# Fitting a helical minibinder to a Grx4-family glutaredoxin

The surface covered in this case belongs to a monothiol glutaredoxin of the Grx4 family, from a Euryarchaeota archaeon. It comprises an exposed loop, the end of a strand leading into a short helix, and a phenylalanine on another helix. A 69-residue minibinder lies across it.

Target sequence: MTEFNWTPDELQAIVDEHLIVLFMKGTPEAPQCGFSNRAAQVLNQLAHPYASVNILTDRIAIPSVCQWSDFPTMPQVFVGGELIGGSDIALEMLQSGELKSMVSEARESRGMPGDWTQES

Starting binder: SEERLRRLAEVFYLAGKYAVRQGLTPEEIEEVFRRGLEFWEAMEELGEPDPDDVETYMAQEILRIARSN

Folding the sequences together gives this model.
């Protein structure tokens, strides 16, 4: 009834429902891979809420996500329903300001104010 | 060890297939492989390199290059 089967439709629904999604090994509070830890820290510095999906909870999760996204490794960061990359790309985009710009644009396309830094 | 070197070779093979699928030119694939090898060698100087870290690094380099095309 509430079964999650890691199908492309289910994965797409996650990244469409949440403005920012992080597929990672572990959780942001207990990451289980250095690259996953870095991605979580990048998103934490962005100070925008995000959904995290722990792909270690099911044996089929990694191959399902990788096949659906056509990106072969973890972590994977999605903004506005689109893959931006793994931890290195996300970090570079944070440092350049591109990540903030991309999130602002995704928010506006969904009818939200582009600036979120005063909302917490 | 021999197992890590075998996995490393597999990593490069799979990265090459991914790079082709992403439309990288032969010159771009050569560059990604060079960066992957440099990453591995730097890790060797620091301790025990993990081929899976090379895989993660190379996948991101491939995606970065593909998007700049």
């Amino acid at each position: 009834m509430t079964e999650f089967n890691w199908t492309p439709d289910e994965l797409q629904a996650i990244v469409d429902e949440h403005l920012i999604v992080l597929f990672m090994k572990g959780t942001p509070e207990a990451p289980q891979c250095g690259f996953s830890n870095r991605a979580a820290q990048v998103l934490n510095q962005l100070a925008h809420p995000y959904a995290s999906v722990n792909i270690l909870t099911d044996r089929i999760a990694i191959p399902s996500v990788c096949q659906w996204s056509d990106f072969p490794t973890m972590p994977q960061v999605f903004v506005g329903g689109e893959l931006i990359g793994g931890s290195d790309i996300a970090l570079e985009m944070l440092q350049s300001g591109e990540l903030k710009s991309m999130v602002s644009e995704a928010r506006e396309s969904r009818g939200m104010p582009g600036d979120w830094t005063q909302e917490s | 060890s021999e197992e890590r070197l075998r996995r490393l070779a597999e990593v490069f093979y799979l990265a090459g297939k991914y790079a082709v699928r992403q439309g990288l030119t032969p010159e771009e694939i050569e560059e990604v492989f060079r960066r992957g090898l440099e990453f591995w060698e730097a890790m060797e100087e620091l301790g025990e390199p993990d081929p899976d870290d090379v895989e993660t690094y190379m996948a991101q380099e491939i995606l970065r290059i593909a998007r700049s095309n």

The target's loop runs from D70 to M74, its strand from L83 to G85, and G86 leads into the helix bearing S87, D88, I89 and E92. The separate phenylalanine is F35. The binder's first helix meets the loop through Y18, R21 and Q22, while its third helix, from D53 to R67, spans the site.

All structures and binding outcomes here come from computation, not experiment. Each mutant is made from the best design so far, called the working design, and compared with it.

## 1. Y57K and A59L

Changing Y57 to lysine and A59 to leucine, both in the binder's third helix, is predicted to diminish binding greatly. Y57 only grazes the target's D88, whereas A59 rests against F71 and P72. The mutant yields no reliable bound structure, so its contacts cannot be read. Leucine may be too large for the space that alanine occupies, but the two changes cannot be judged separately. Neither is kept.

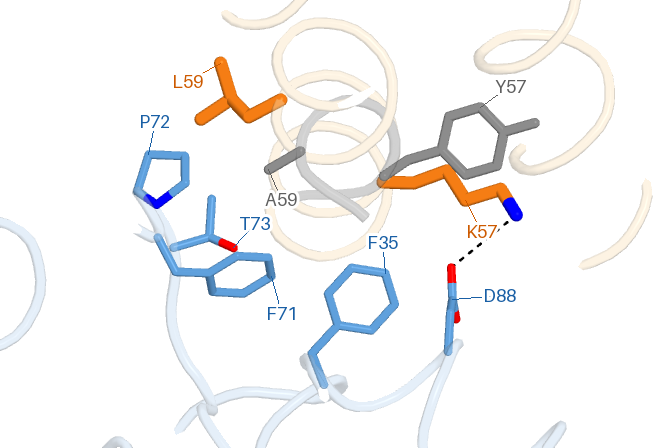
A59L and Y57K near the target's F35, F71, P72, T73 and D88, with old side chains in gray, new ones in orange and target residues in blue. Each close-up shows one of several predicted models, with close polar atoms joined by dashes; the text goes by what most predictions agree on, which may be fewer bonds.

## 2. L63V

With L63V in the third helix, the binder comes out behind in the prediction. Leucine lies against the target's nonpolar F71 and I89. Valine still reaches both, and the binder's Y18 gains a contact with the target's D70. The partners at position 63 are thus unchanged, but the shorter side chain probably fills the space between them less well. Leucine stays.

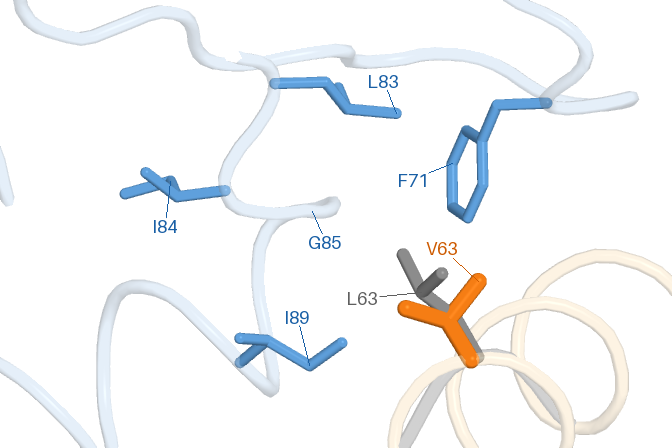
L63V with the target's F71, L83, I84, G85 and I89.

## 3. T56M

The T56M mutant is less likely to bind, by the model. Threonine and methionine both touch the target's F35 from the third helix, and the binder's R64 picks up a contact with the target's I89. These contacts do not account for the decline. One possibility is that a long, flexible chain suits this spot less well than a compact, branched one. The change is dropped.

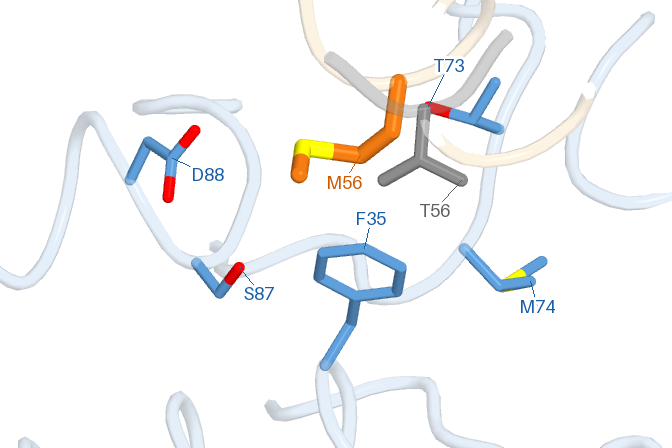
T56M with the target's F35, T73, M74, S87 and D88.

## 4. Y18V

Y18V, in the first helix, puts the binder far behind in the prediction. Tyrosine lays its ring against the target's F71 and P72 and forms a hydrogen bond to the backbone of D70. With valine, the model finds no convincing placement for the binder. Aromatic rings pair well with phenylalanine and proline, and valine presumably lacks the reach and breadth to cover them. Tyrosine is retained.

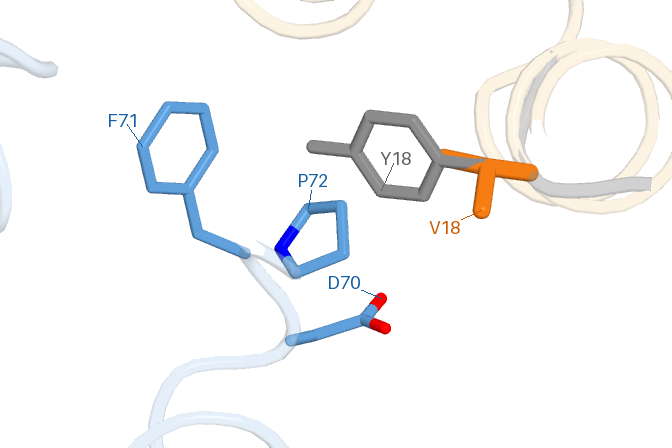
Y18V, laid onto the earlier design's pose, with the target's D70, F71 and P72.

## 5. Q60E

Replacing Q60 with glutamate is predicted to boost binding. From the middle of the third helix, glutamine hydrogen-bonds to the backbone of the target's G86, S87, D88 and I89, as well as to the D88 side chain. Glutamate keeps the backbone bonds and the close fit against G86, D88 and I89. It gives up the side-chain bond and brings a negative charge near that of D88.

The likely compensation lies in the backbone. The first turn of a helix exposes NH groups and carries a partial positive charge, making it a natural seat for a carboxylate. That attraction appears to outweigh the repulsion, and E60 enters the working design.

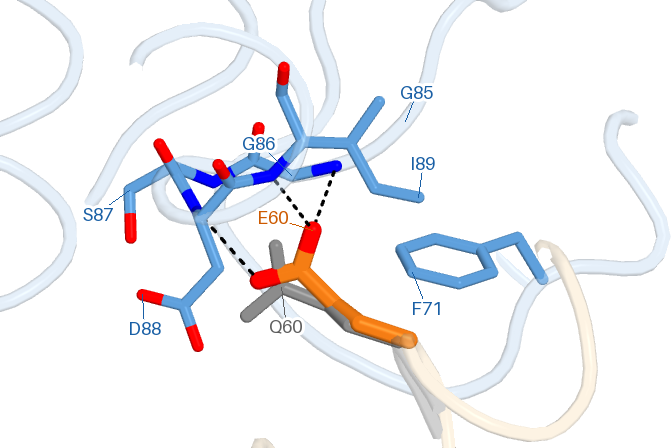
Q60E with the target's F71, G85, G86, S87, D88 and I89.

## 6. L63M

L63M leaves the binder less likely to bind, by the model. Methionine keeps leucine's contacts with the target's F71 and I89 and extends to L83 and G85. The neighborhood of the target's T73 also shifts: the binder's T56 forms a hydrogen bond to it and A59 touches it, while E55 loses contact. Reaching more residues need not mean fitting better, and the longer chain may alter how the third helix sits. The working design keeps leucine.

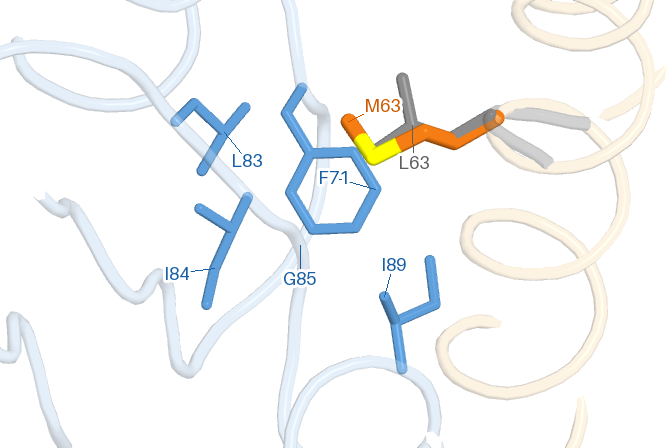
L63M with the target's F71, L83, I84, G85 and I89.

## 7. Y18M and E60N

Together, Y18M and E60N are predicted to diminish binding sharply, and no dependable complex emerges. Methionine removes the ring that covers the target's F71 and P72, along with the bond to the D70 backbone. Asparagine, shorter than glutamate and neutral, may be unable to engage the backbone from G86 to I89 in the same way. Either loss could be responsible, and both changes are discarded.

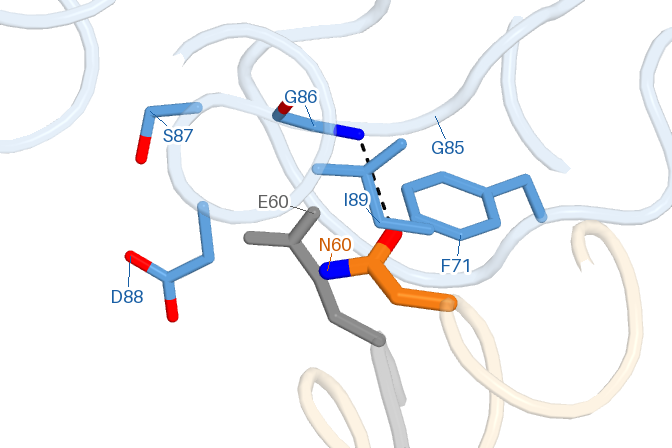
E60N with the target's F71, G85, G86, S87, D88 and I89.

## 8. L63H

The L63H mutant comes out behind in the prediction. Histidine touches the target's F71 and I89, as leucine does, and adds a contact with L83 and a hydrogen bond to the I84 backbone. However, the binder's R67 loses both its bond and its side-chain contact with I84, and A59 parts from the target's F71. The new bond seems to come at the expense of existing interactions, while placing a polar ring among nonpolar groups. Leucine remains.

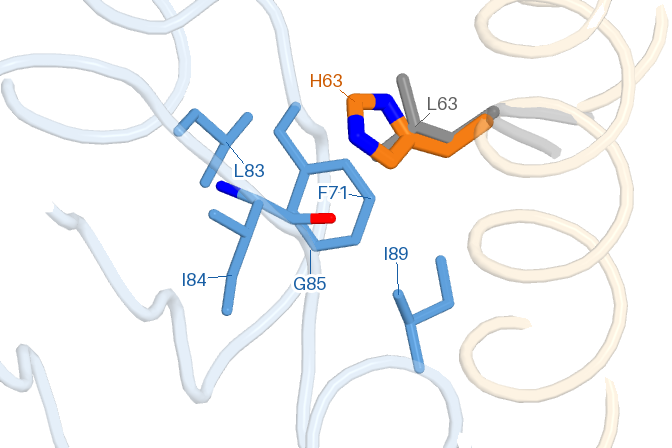
L63H with the target's F71, L83, I84, G85 and I89.

## 9. Q22Y

Q22Y, in the first helix, is predicted to diminish binding. Glutamine hydrogen-bonds to the side chain of the target's D70, whereas tyrosine bonds to its backbone. An amide is a good donor to a carboxylate, and the bulkier ring gains no nonpolar contact in exchange, which may explain the setback. Glutamine is kept.

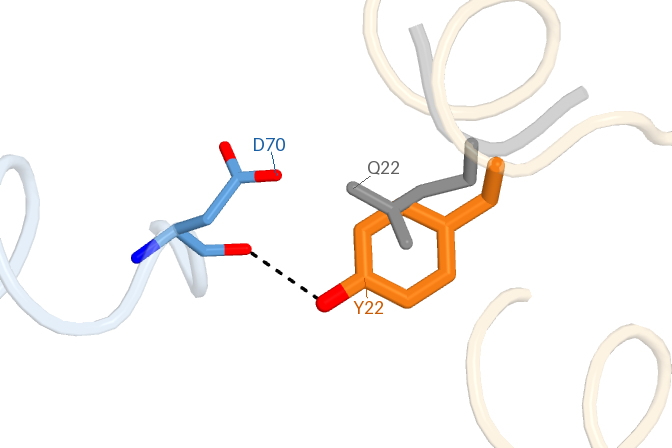
Q22Y beside the target's D70.

## 10. L63E

With L63E, the binder is much less likely to bind, by the model. Leucine's contacts with the target's F71 and I89 give way to a complex too uncertain to interpret. A carboxylate here would probably have to shed water with no polar partner adequate to replace it. Unlike position 60, this spot faces mainly hydrocarbon side chains. The change is not adopted.

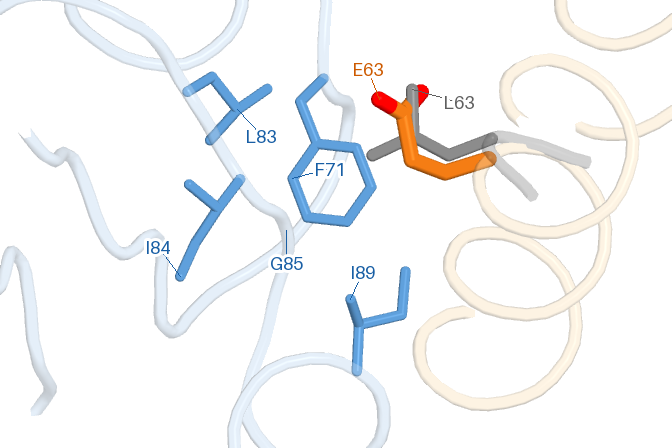
L63E with the target's F71, L83, I84, G85 and I89.

## 11. T56I

T56I moves the binder ahead in the prediction. Isoleucine preserves threonine's contact with the target's F35 and adds one with T73. Both side chains branch at the first carbon, but isoleucine offers more nonpolar surface. Since methionine fares worse than threonine here, the benefit probably depends on branched shape as well as hydrophobicity. I56 joins the working design.

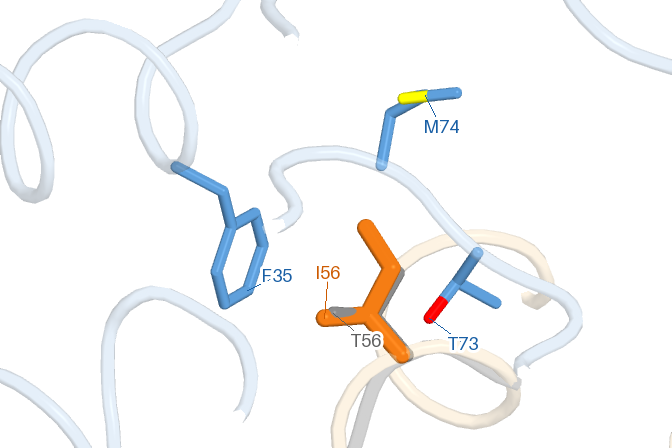
T56I with the target's F35, T73 and M74.

## 12. F39K and M43L

The pair F39K and M43L, in the binder's second helix, is predicted to boost binding. Neither position makes lasting contact with the target before or after, so the interface offers no explanation. An effect on the binder's own fold is possible, but neither change can be credited alone. Both are carried forward.

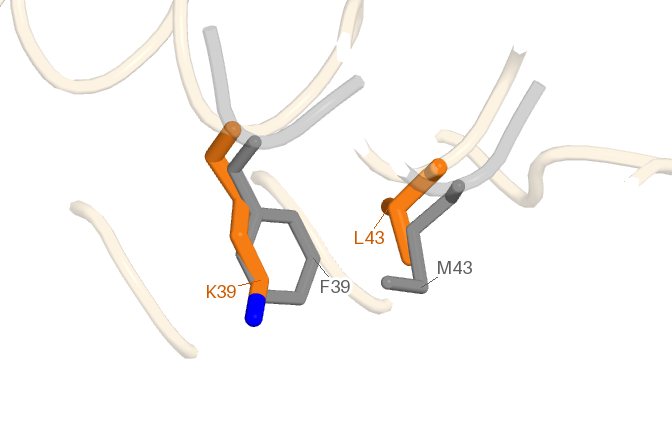
F39K and M43L, with no target residue near enough to be drawn.

## 13. E55Q

E55Q leaves predicted binding essentially unchanged. Early in the third helix, glutamate and glutamine both lean against the target's T73. They are nearly the same size, and the result suggests that the charge contributes little to this contact. The working design keeps E55.

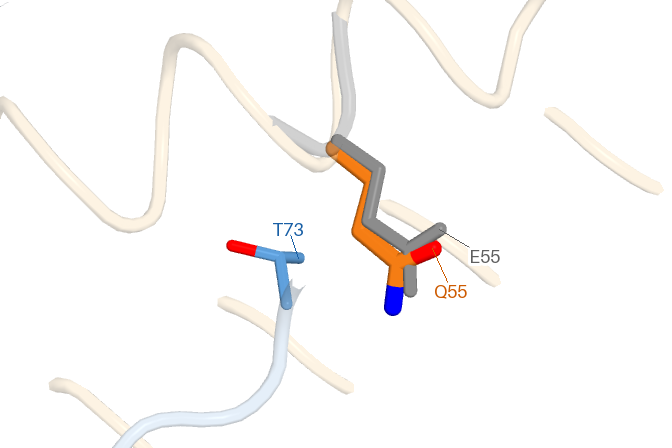
E55Q beside the target's T73.

## 14. D53A

The D53A mutant comes out about level in the prediction. Aspartate touches the target's F35 from the start of the third helix, and alanine does too. The contact seems to need little more than the base of the side chain, with the carboxylate dispensable. With no clear gain, D53 stays.

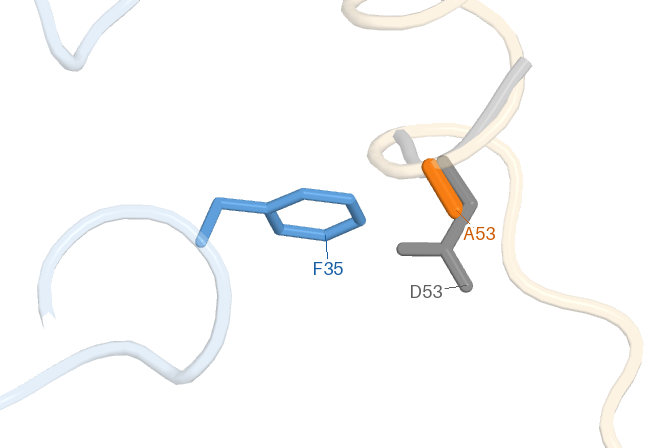
D53A beside the target's F35.

## 15. I56M and E60F

Combining I56M with E60F makes the binder far less likely to bind, by the model, and leaves it without a credible docked position. Isoleucine had contacted the target's F35 and T73, and glutamate had bonded to the backbone of G86, D88 and I89. Phenylalanine's bulky ring cannot make those bonds, while methionine has already proved unfavorable at position 56. Their shares of the loss are unknown, and neither is kept.

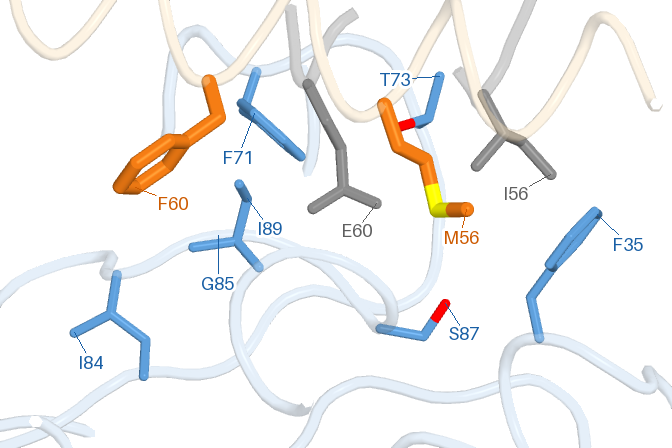
E60F and I56M with the target's F35, F71, T73, I84, G85, S87 and I89.

## 16. Y18F and E55M

With Y18F and E55M, predicted binding holds about steady. Phenylalanine maintains the ring contacts with the target's F71 and P72 but loses the hydrogen bond to the D70 backbone. Methionine keeps glutamate's contact with T73 and also reaches P72. Set beside Y18V, this suggests that the ring matters more than the hydroxyl, although a gain at position 55 could mask a loss at 18. The working design is unchanged.

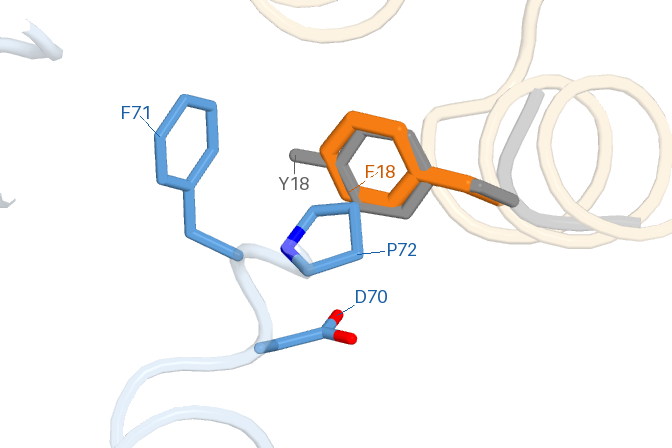
Y18F with the target's D70, F71 and P72.

## What this surface asks of a binder

The best design is the one reached with mutant 12, carrying F39K, M43L, T56I and Q60E. It comes out far ahead of the starting binder in the prediction, with a confidently modelled interface.

Final binder: SEERLRRLAEVFYLAGKYAVRQGLTPEEIEEVFRRGLEKWEALEELGEPDPDDVEIYMAEEILRIARSN

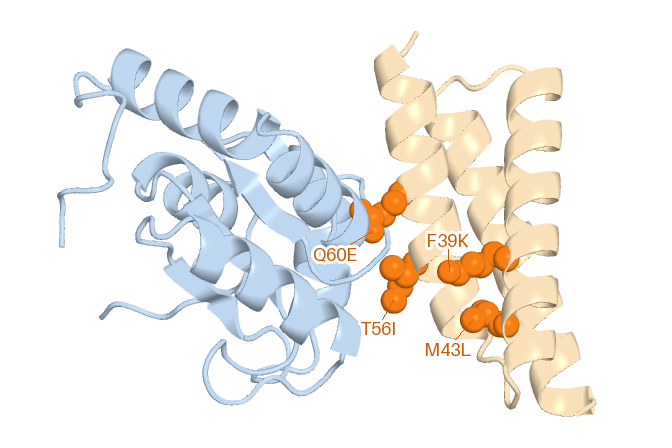
The final complex, with the target in pale blue, the binder in pale orange and side chains that differ from the start as orange spheres.

The predictions favor a close nonpolar fit around a polar anchor. The anchor is glutamate at binder position 60, facing the backbone at the start of the target's helix. Around it, they favor leucine at 63 against the target's F71 and I89, isoleucine at 56 against F35 and T73, and an aromatic ring at 18 over F71 and P72. Alanine at 59 also meets that loop, though the case for keeping it small rests on one double mutant.

At the rim, glutamine at 22 is preferred to tyrosine for engaging the target's D70. The binder's R21 and R64 form salt bridges with D70 and E92, and R67 bonds to the backbone of L83 and I84, but these arginines are never varied. Positions 53 and 55 appear tolerant, and K39 with L43 helps as a pair away from the interface.

The predictions argue most strongly against a negative charge at 63 and a small side chain in place of the ring at 18. They also disfavor valine, methionine or histidine at 63 and methionine at 56, even where these add contacts.